# Reading an antibody interface with a MIP18 family-like protein

The target is a MIP18 family-like domain-containing protein from Corynebacterium: MTDPVDPYQNENSSFSAGGERPEQTEEQLSKAFDITEFMRDVIDPELGINVVDLGLVYDLWLEEEDGKELAMINMTLTSPACPLTDVIAEQVEDIVTGKKLADGVRINWVWMPPWGPHMISEEGREQLQALGFAV

The starting binder is an antibody Fv: VH: EVQLVQSGAEVKKPGASVKVSCKASGYIFTDDSIHWVRQAPGQGLEWIGYIYPDYGYTTYRRKFQGRVTMTADTSTSTVYMELSSLRSEDTAVYYCARGPYIDYSYLLDYWGQGTLVTVSS VL: DVQVTQSPSSLSASVGDRVTITCRSSQSLSISLFGNFLSWYLHKPGKAPQLLIYEASNRASGVPDRFSGSGSGTDFTLTISSLQPEDFATYYCQQTWSPPYTFGQGTKVEIK

The site combines target loops, including those around S14, L47, T78, M112 and F133, with helical residues such as P117, H118 and R125. Binder residues carry H: or L: for the heavy or light chain and are numbered sequentially along each; target residues have no prefix.

All structures and binding effects here are computed, and none has been measured. Each variant is built on the working design, the best one so far, and compared with it.

## 1. H:Y52S/L:P100L

H:Y52 in CDR-H2 rests against M112 and P114, while L:P100 in CDR-L3 has no lasting target contact. Is H:Y52S/L:P100L enhancing, neutral or detrimental for predicted affinity?

Strongly detrimental, so the starting design stays. The variant cannot be placed reliably on the target. Serine may be too small to replace the ring, though losing the proline could also disturb CDR-L3.

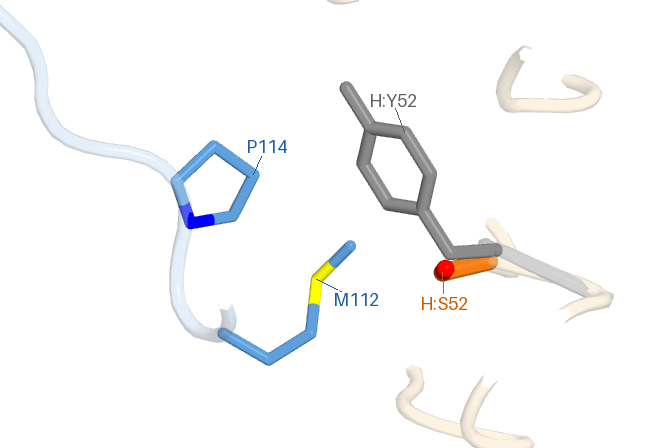
H:Y52S on the earlier pose beside M112 and P114, with the old side chain gray, the new one orange and target residues blue. Each close-up shows one of several predicted models, with close polar atoms joined by dashes; the description keeps to bonds found in a majority of the models.

## 2. L:F37L/L:P99S

L:F37 in CDR-L1 lies against P117, and L:P99 in CDR-L3 grazes H118. Does L:F37L/L:P99S tend to improve or spoil binding?

It is predicted to spoil it badly and is dropped. No dependable bound arrangement emerges. Aromatic faces pair well with proline rings, so leucine may suit P117 poorly, but either change could be responsible.

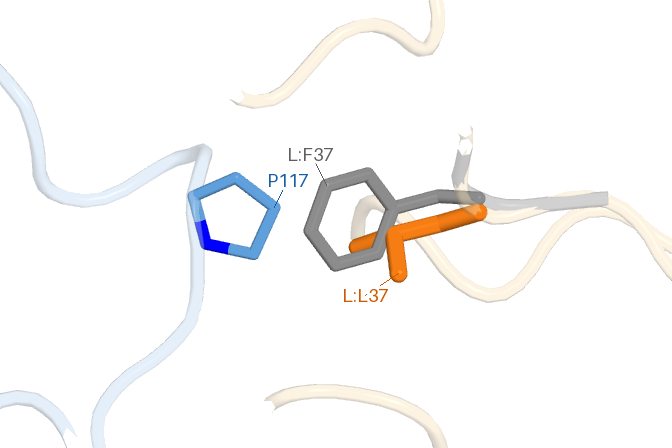
L:F37L on the earlier pose, beside target P117.

## 3. H:T58D/L:I31L

H:T58 in CDR-H2 hydrogen-bonds with S14, while L:I31 in CDR-L1 only brushes P117, I120, L128, A134 and V135. Where does H:T58D/L:I31L stand relative to the working design?

Ahead in predicted binding, and both changes are carried forward. H:D58 hydrogen-bonds with S13 as well as S14, L:L31 settles against P117, I120, R125 and L128, and H:Y55 gains contact with W111. Leucine branches farther from the backbone and may fit this helical surface better, though its contribution cannot be separated from the aspartate's.

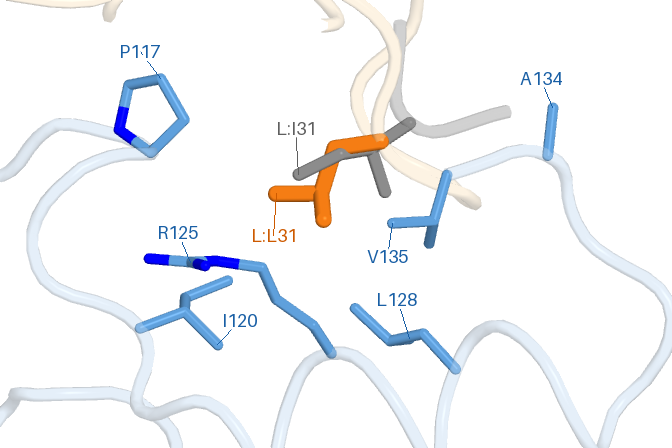
L:I31L among target P117, I120, R125, L128, A134 and V135.

## 4. H:Y101T/L:L33I

H:Y101 in CDR-H3 contacts P80, M112 and P114 and hydrogen-bonds to the W111 backbone. L:L33 in CDR-L1 touches L47 and F133. How does binding shift, if at all, with H:Y101T/L:L33I?

The prediction shifts downward, and the working design stands. H:T101 has no steady hold on the target, and L:I33 keeps only L47. Lost nonpolar contact at either position is a plausible cause.

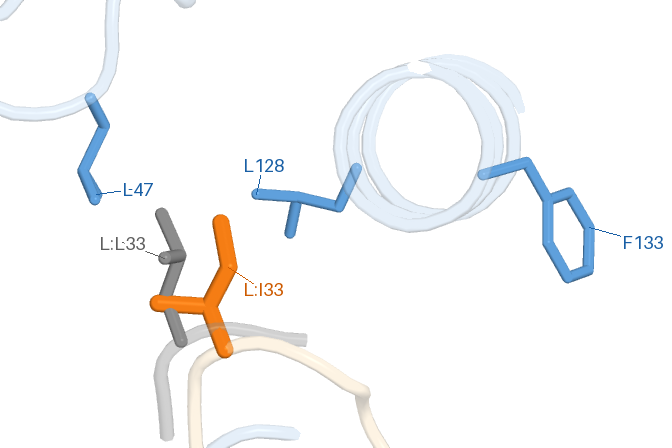
L:L33I with target L47, L128 and F133.

## 5. H:Y55N/L:L33K

H:Y55 in CDR-H2 leans on W111 and M112, and L:L33 on L47 and F133. Is H:Y55N/L:L33K likely to strengthen binding?

No, it is predicted to weaken it greatly and is discarded. H:N55 meets F15 instead of its former partners. L:K33 keeps L47 and F133 and reaches E46, bonding to its backbone. Elsewhere, H:Y57 loses M112, L:L31 loses P117 and L:S32 loses L128, suggesting that the new contacts come at the expense of the wider fit.

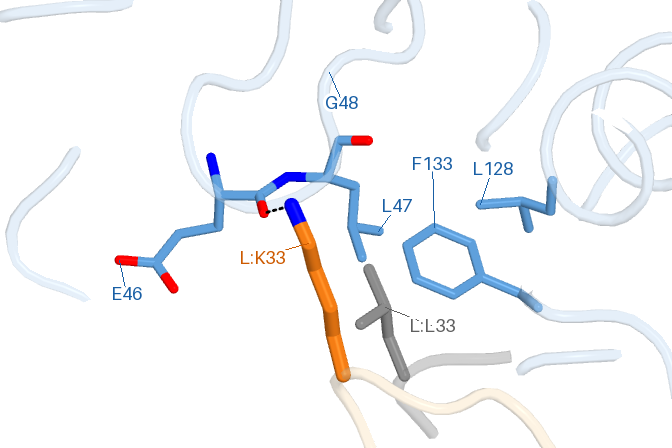
L:L33K with target E46, L47, G48, L128 and F133.

## 6. L:F37L/L:W97Y

L:F37 and CDR-L3's L:W97 both press on P117, and L:W97 also contacts H118, hydrogen-bonding to it through the binder backbone. Would you class L:F37L/L:W97Y as enhancing, neutral or detrimental?

Severely detrimental in the prediction, so it is not kept. The model finds no convincing placement. Shrinking both side chains around P117 may undermine that patch, although neither change is tested alone.

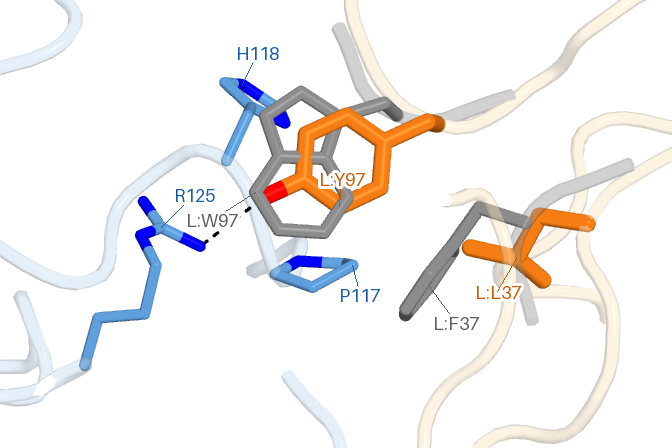
L:W97Y and L:F37L with target P117, H118 and R125.

## 7. H:D58I/L:P99A

H:D58 hydrogen-bonds with S13 and S14, and L:P99 now sits against E11. Should H:D58I/L:P99A improve binding or spoil it?

It is expected to spoil it considerably and is set aside. How it would sit on the target is uncertain. Isoleucine's side chain cannot hydrogen-bond to the serines, and alanine may loosen CDR-L3; either could matter.

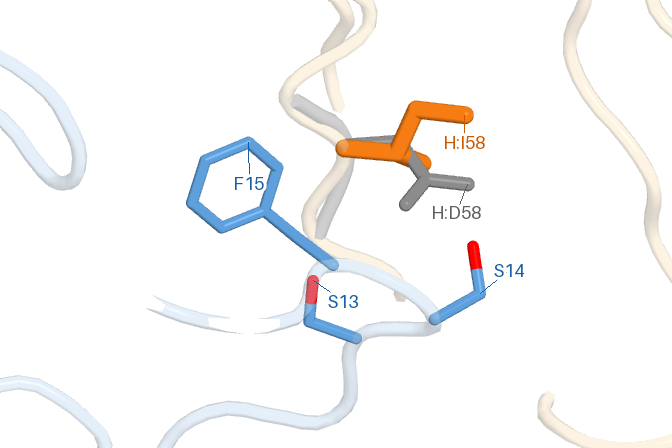
H:D58I on the earlier pose, near target S13, S14 and F15.

## 8. H:T59D/H:Y104D

H:T59 in CDR-H2 hydrogen-bonds to the N12 backbone, and H:Y104 in CDR-H3 lies against W115. Does H:T59D/H:Y104D land ahead of, behind or level with the working design?

About level in computed binding, so the working design stays. H:D59 makes no persistent contact, and H:D104 merely skims T78. H:Y57 loses F15, and H:D58 loses some of its bonding to S13 and S14. The contacts do not explain why these losses cost so little.

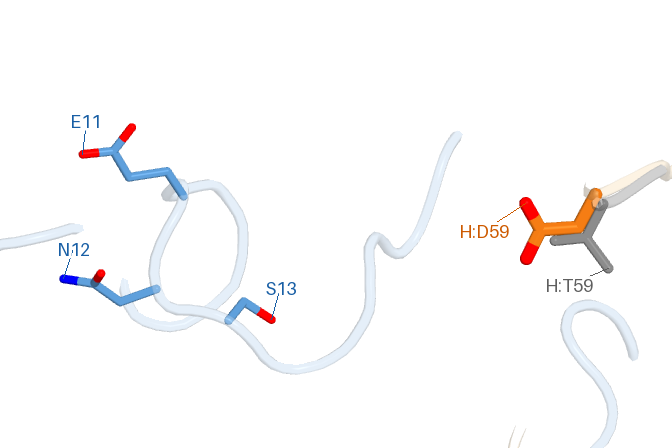
H:T59D beside target E11, N12 and S13.

## 9. L:F34V

L:F34 in CDR-L1 nestles among L47, T78 and W115. Which way, if either, does L:F34V move binding?

Predicted binding falls sharply, and phenylalanine stays. The variant has no trustworthy docked position. This single change isolates the cause: valine is also hydrophobic, so the site probably needs the reach or flat shape of the ring.

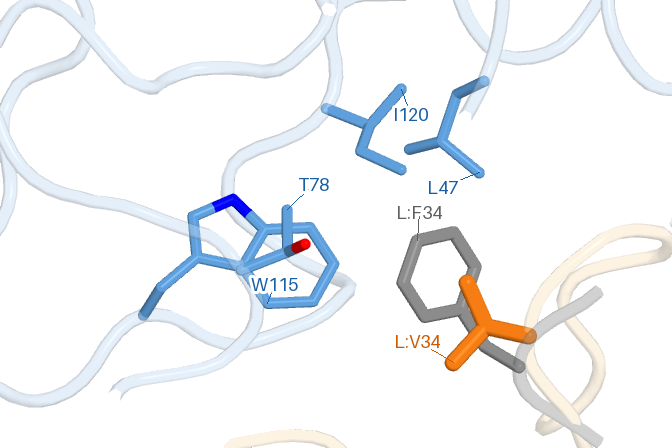
L:F34V on the earlier pose, among target L47, T78, W115 and I120.

## 10. H:Y57A/L:P99L

H:Y57 in CDR-H2 covers F15, M112 and P113 and hydrogen-bonds to E11, which L:P99 also touches. Is stronger binding likely with H:Y57A/L:P99L?

No, much weaker binding is predicted, and the pair is dropped. Its contacts cannot be assigned with confidence. Alanine presumably leaves a broad nonpolar patch uncovered, but the proline replacement may share the blame.

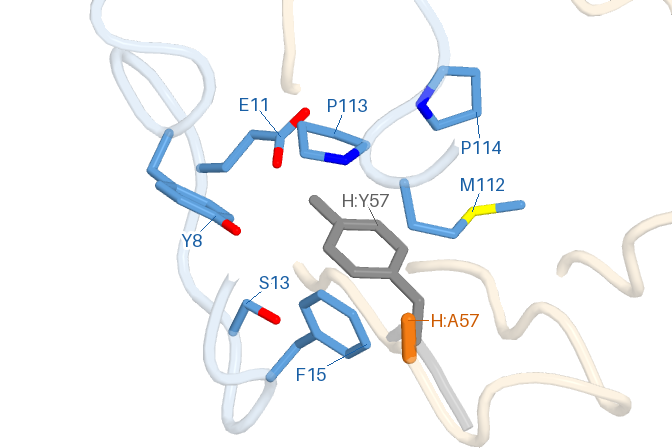
H:Y57A on the earlier pose, with target residues including E11, F15, M112 and P113.

## 11. H:Y57F/L:S32G

H:Y57 bonds to E11 and rests on F15, M112 and P113. L:S32 in CDR-L1 touches L128 and F133 and hydrogen-bonds to the F133 backbone. Is the effect of H:Y57F/L:S32G enhancing, neutral or detrimental?

Detrimental to modelled affinity, so neither change is kept. H:F57 retains the ring contacts and adds P114 but loses the E11 bond, while L:G32 scarcely reaches L128. The cost could come from the missing tyrosine hydroxyl or from glycine's lesser bulk and greater flexibility.

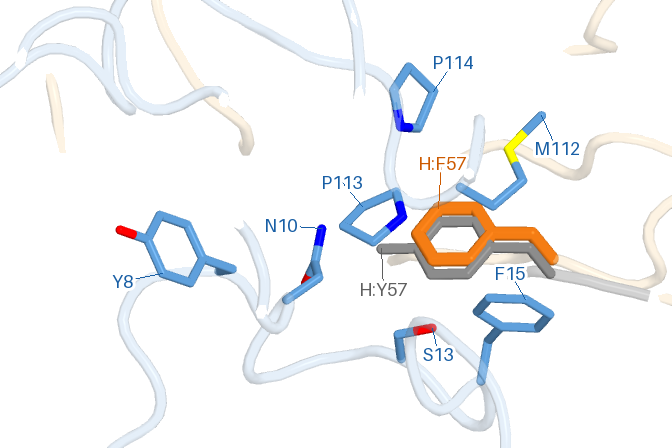
H:Y57F with target residues including F15, M112, P113 and P114.

## 12. H:Y101F

H:Y101 sets its ring against P80, M112 and P114 and offers its hydroxyl to the W111 backbone. Does H:Y101F tend to help or harm binding?

It seems to do neither in the prediction, and tyrosine remains. H:F101 keeps the ring contacts without the hydrogen bond, and H:Y104 gains T78 and S79. The hydroxyl appears dispensable, perhaps partly because those new contacts compensate.

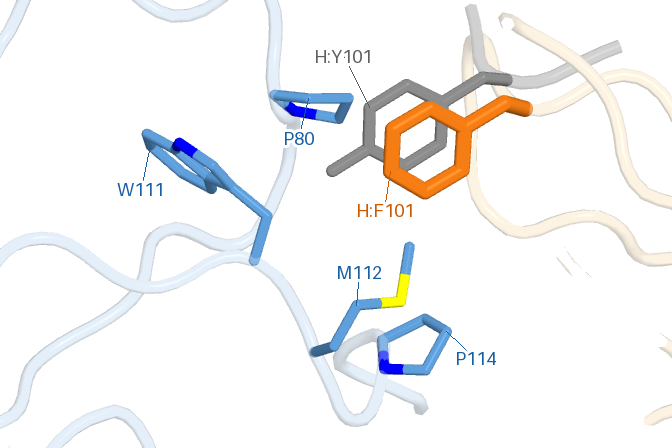
H:Y101F with target P80, W111, M112 and P114.

## 13. H:Y55R/L:F34R

H:Y55 contacts W111 and M112, and L:F34 contacts L47, T78 and W115. Where does H:Y55R/L:F34R stand against the working design?

Far behind in predicted binding, so it goes no further. No reliable complex is obtained. Both changes bring charge to largely nonpolar surfaces, where burial is probably costly. The sensitivity of L:F34 in variant 9 suggests its loss could be enough.

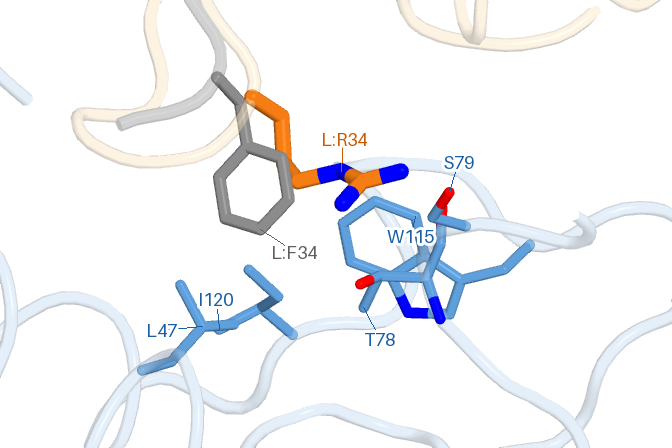
L:F34R on the earlier pose, among target L47, T78, S79, W115 and I120.

## 14. H:Y55N/L:P100Y

H:Y55 lies over W111 and M112, whereas L:P100 has no regular partner on the target. How does binding respond to H:Y55N/L:P100Y?

The prediction drops steeply, leaving the working design in place. The binding geometry is unresolved. Every replacement of H:Y55 so far accompanies a large loss, which suggests its ring matters, but each comes with another change, here one that could reshape CDR-L3.

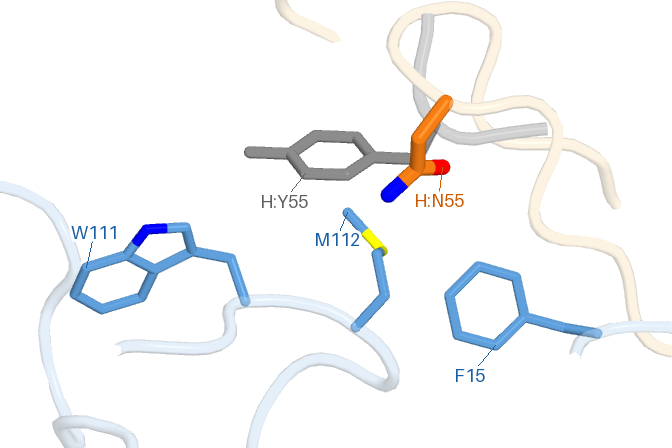
H:Y55N on the earlier pose, near target F15, W111 and M112.

## 15. H:D58N/L:L33V

H:D58 bonds with S13 and S14, and L:L33 meets L47 and F133. Is H:D58N/L:L33V likely to tighten binding?

No, it is predicted to weaken it and is not adopted. L:V33 keeps both partners, but H:N58 only brushes N12 and S14, and the framework residue H:Y60 loses its contact and backbone hydrogen bond with N12. A looser hold on this target loop is a likely reason, though valine may contribute.

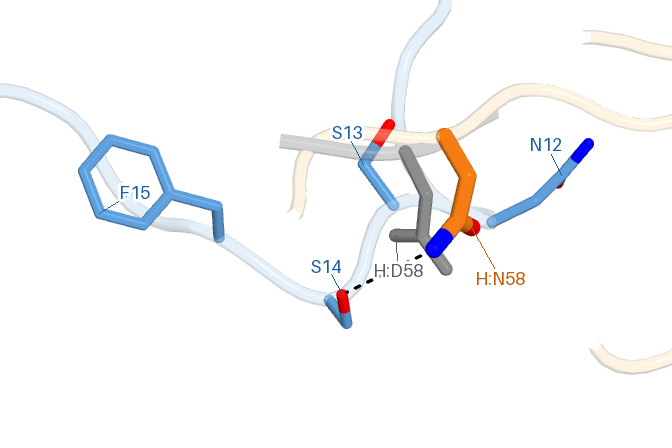
H:D58N beside target N12, S13, S14 and F15.

## 16. L:S32A

L:S32 sits against L128 and F133 and hydrogen-bonds to the F133 backbone. How would you classify L:S32A: enhancing, neutral or detrimental?

Enhancing for predicted affinity, and it joins the working design. L:A32 touches L128 and gives up the interactions with F133, so the contacts alone do not explain the gain. A methyl group may suit the nonpolar L128 better than a hydroxyl does, while supplying contact that glycine lacks in variant 11.

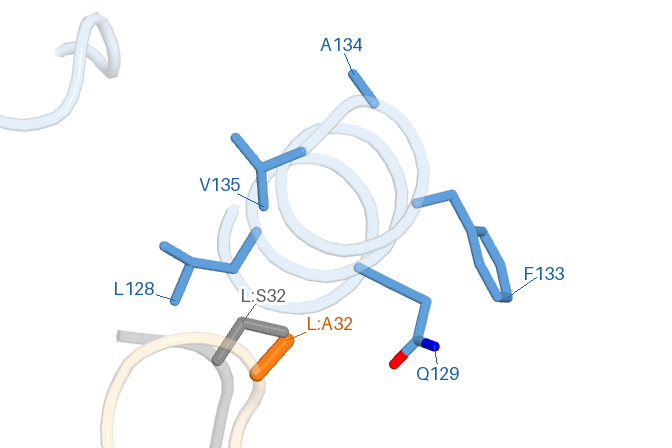
L:S32A with target L128, Q129, F133, A134 and V135.

## 17. H:Y52F/L:L33G

H:Y52 rests on M112 and P114, and in the current working design L:L33 lies against L128 and L131. Does H:Y52F/L:L33G tend to improve or spoil binding?

It is predicted to improve it, and both changes are kept. H:F52 holds the same partners, L:G33 forms a backbone-to-backbone hydrogen bond with A134, and L:A32 gains Q129. Glycine may permit a backbone approach that isoleucine, lysine and valine do not, although the benefit cannot be assigned to either change alone.

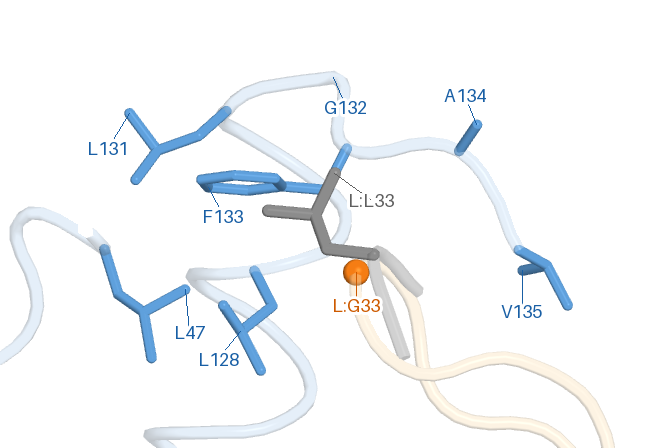
L:L33G with target residues including L128, L131, F133 and A134.

## What this target wants from a binder

The best design overall carries H:Y52F/H:T58D/L:I31L/L:S32A/L:L33G. Its predicted binding is far better than that of the starting Fv, and its interface is modelled with confidence.

Its sequence is: VH: EVQLVQSGAEVKKPGASVKVSCKASGYIFTDDSIHWVRQAPGQGLEWIGYIFPDYGYDTYRRKFQGRVTMTADTSTSTVYMELSSLRSEDTAVYYCARGPYIDYSYLLDYWGQGTLVTVSS VL: DVQVTQSPSSLSASVGDRVTITCRSSQSLSLAGFGNFLSWYLHKPGKAPQLLIYEASNRASGVPDRFSGSGSGTDFTLTISSLQPEDFATYYCQQTWSPPYTFGQGTKVEIK

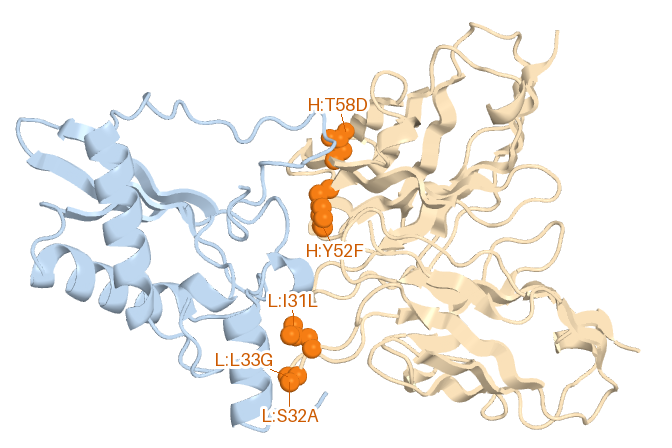
The whole final complex, with the target pale blue, the binder pale orange and side chains that differ from the start as orange spheres.

The predictions favor aromatic rings over the target's nonpolar, proline-rich surface. H:F52, H:Y55, H:Y57 and H:Y101 surround the stretch from W111 to P114, L:F37 and L:W97 cover P117, and L:F34 reaches L47, T78 and W115. The evidence is cleanest for L:F34, since the other rings are removed only alongside a second change. Hydroxyls appear optional at H:52 and H:101.

Near the target's L128 and A134, the predictions favor leucine at L:31, alanine at L:32 and glycine at L:33, combining nonpolar contact with a backbone hydrogen bond. At the polar loop from N12 to S14, they favor aspartate at H:58, supported by the backbone of H:Y60.

They disfavor small or charged replacements for the central rings, although the ring at H:104 is given up at little cost in one paired variant. The prolines L:P99 and L:P100 are also best left in place: they touch the target little, yet every variant that replaces one, always alongside another change, has far weaker predicted binding.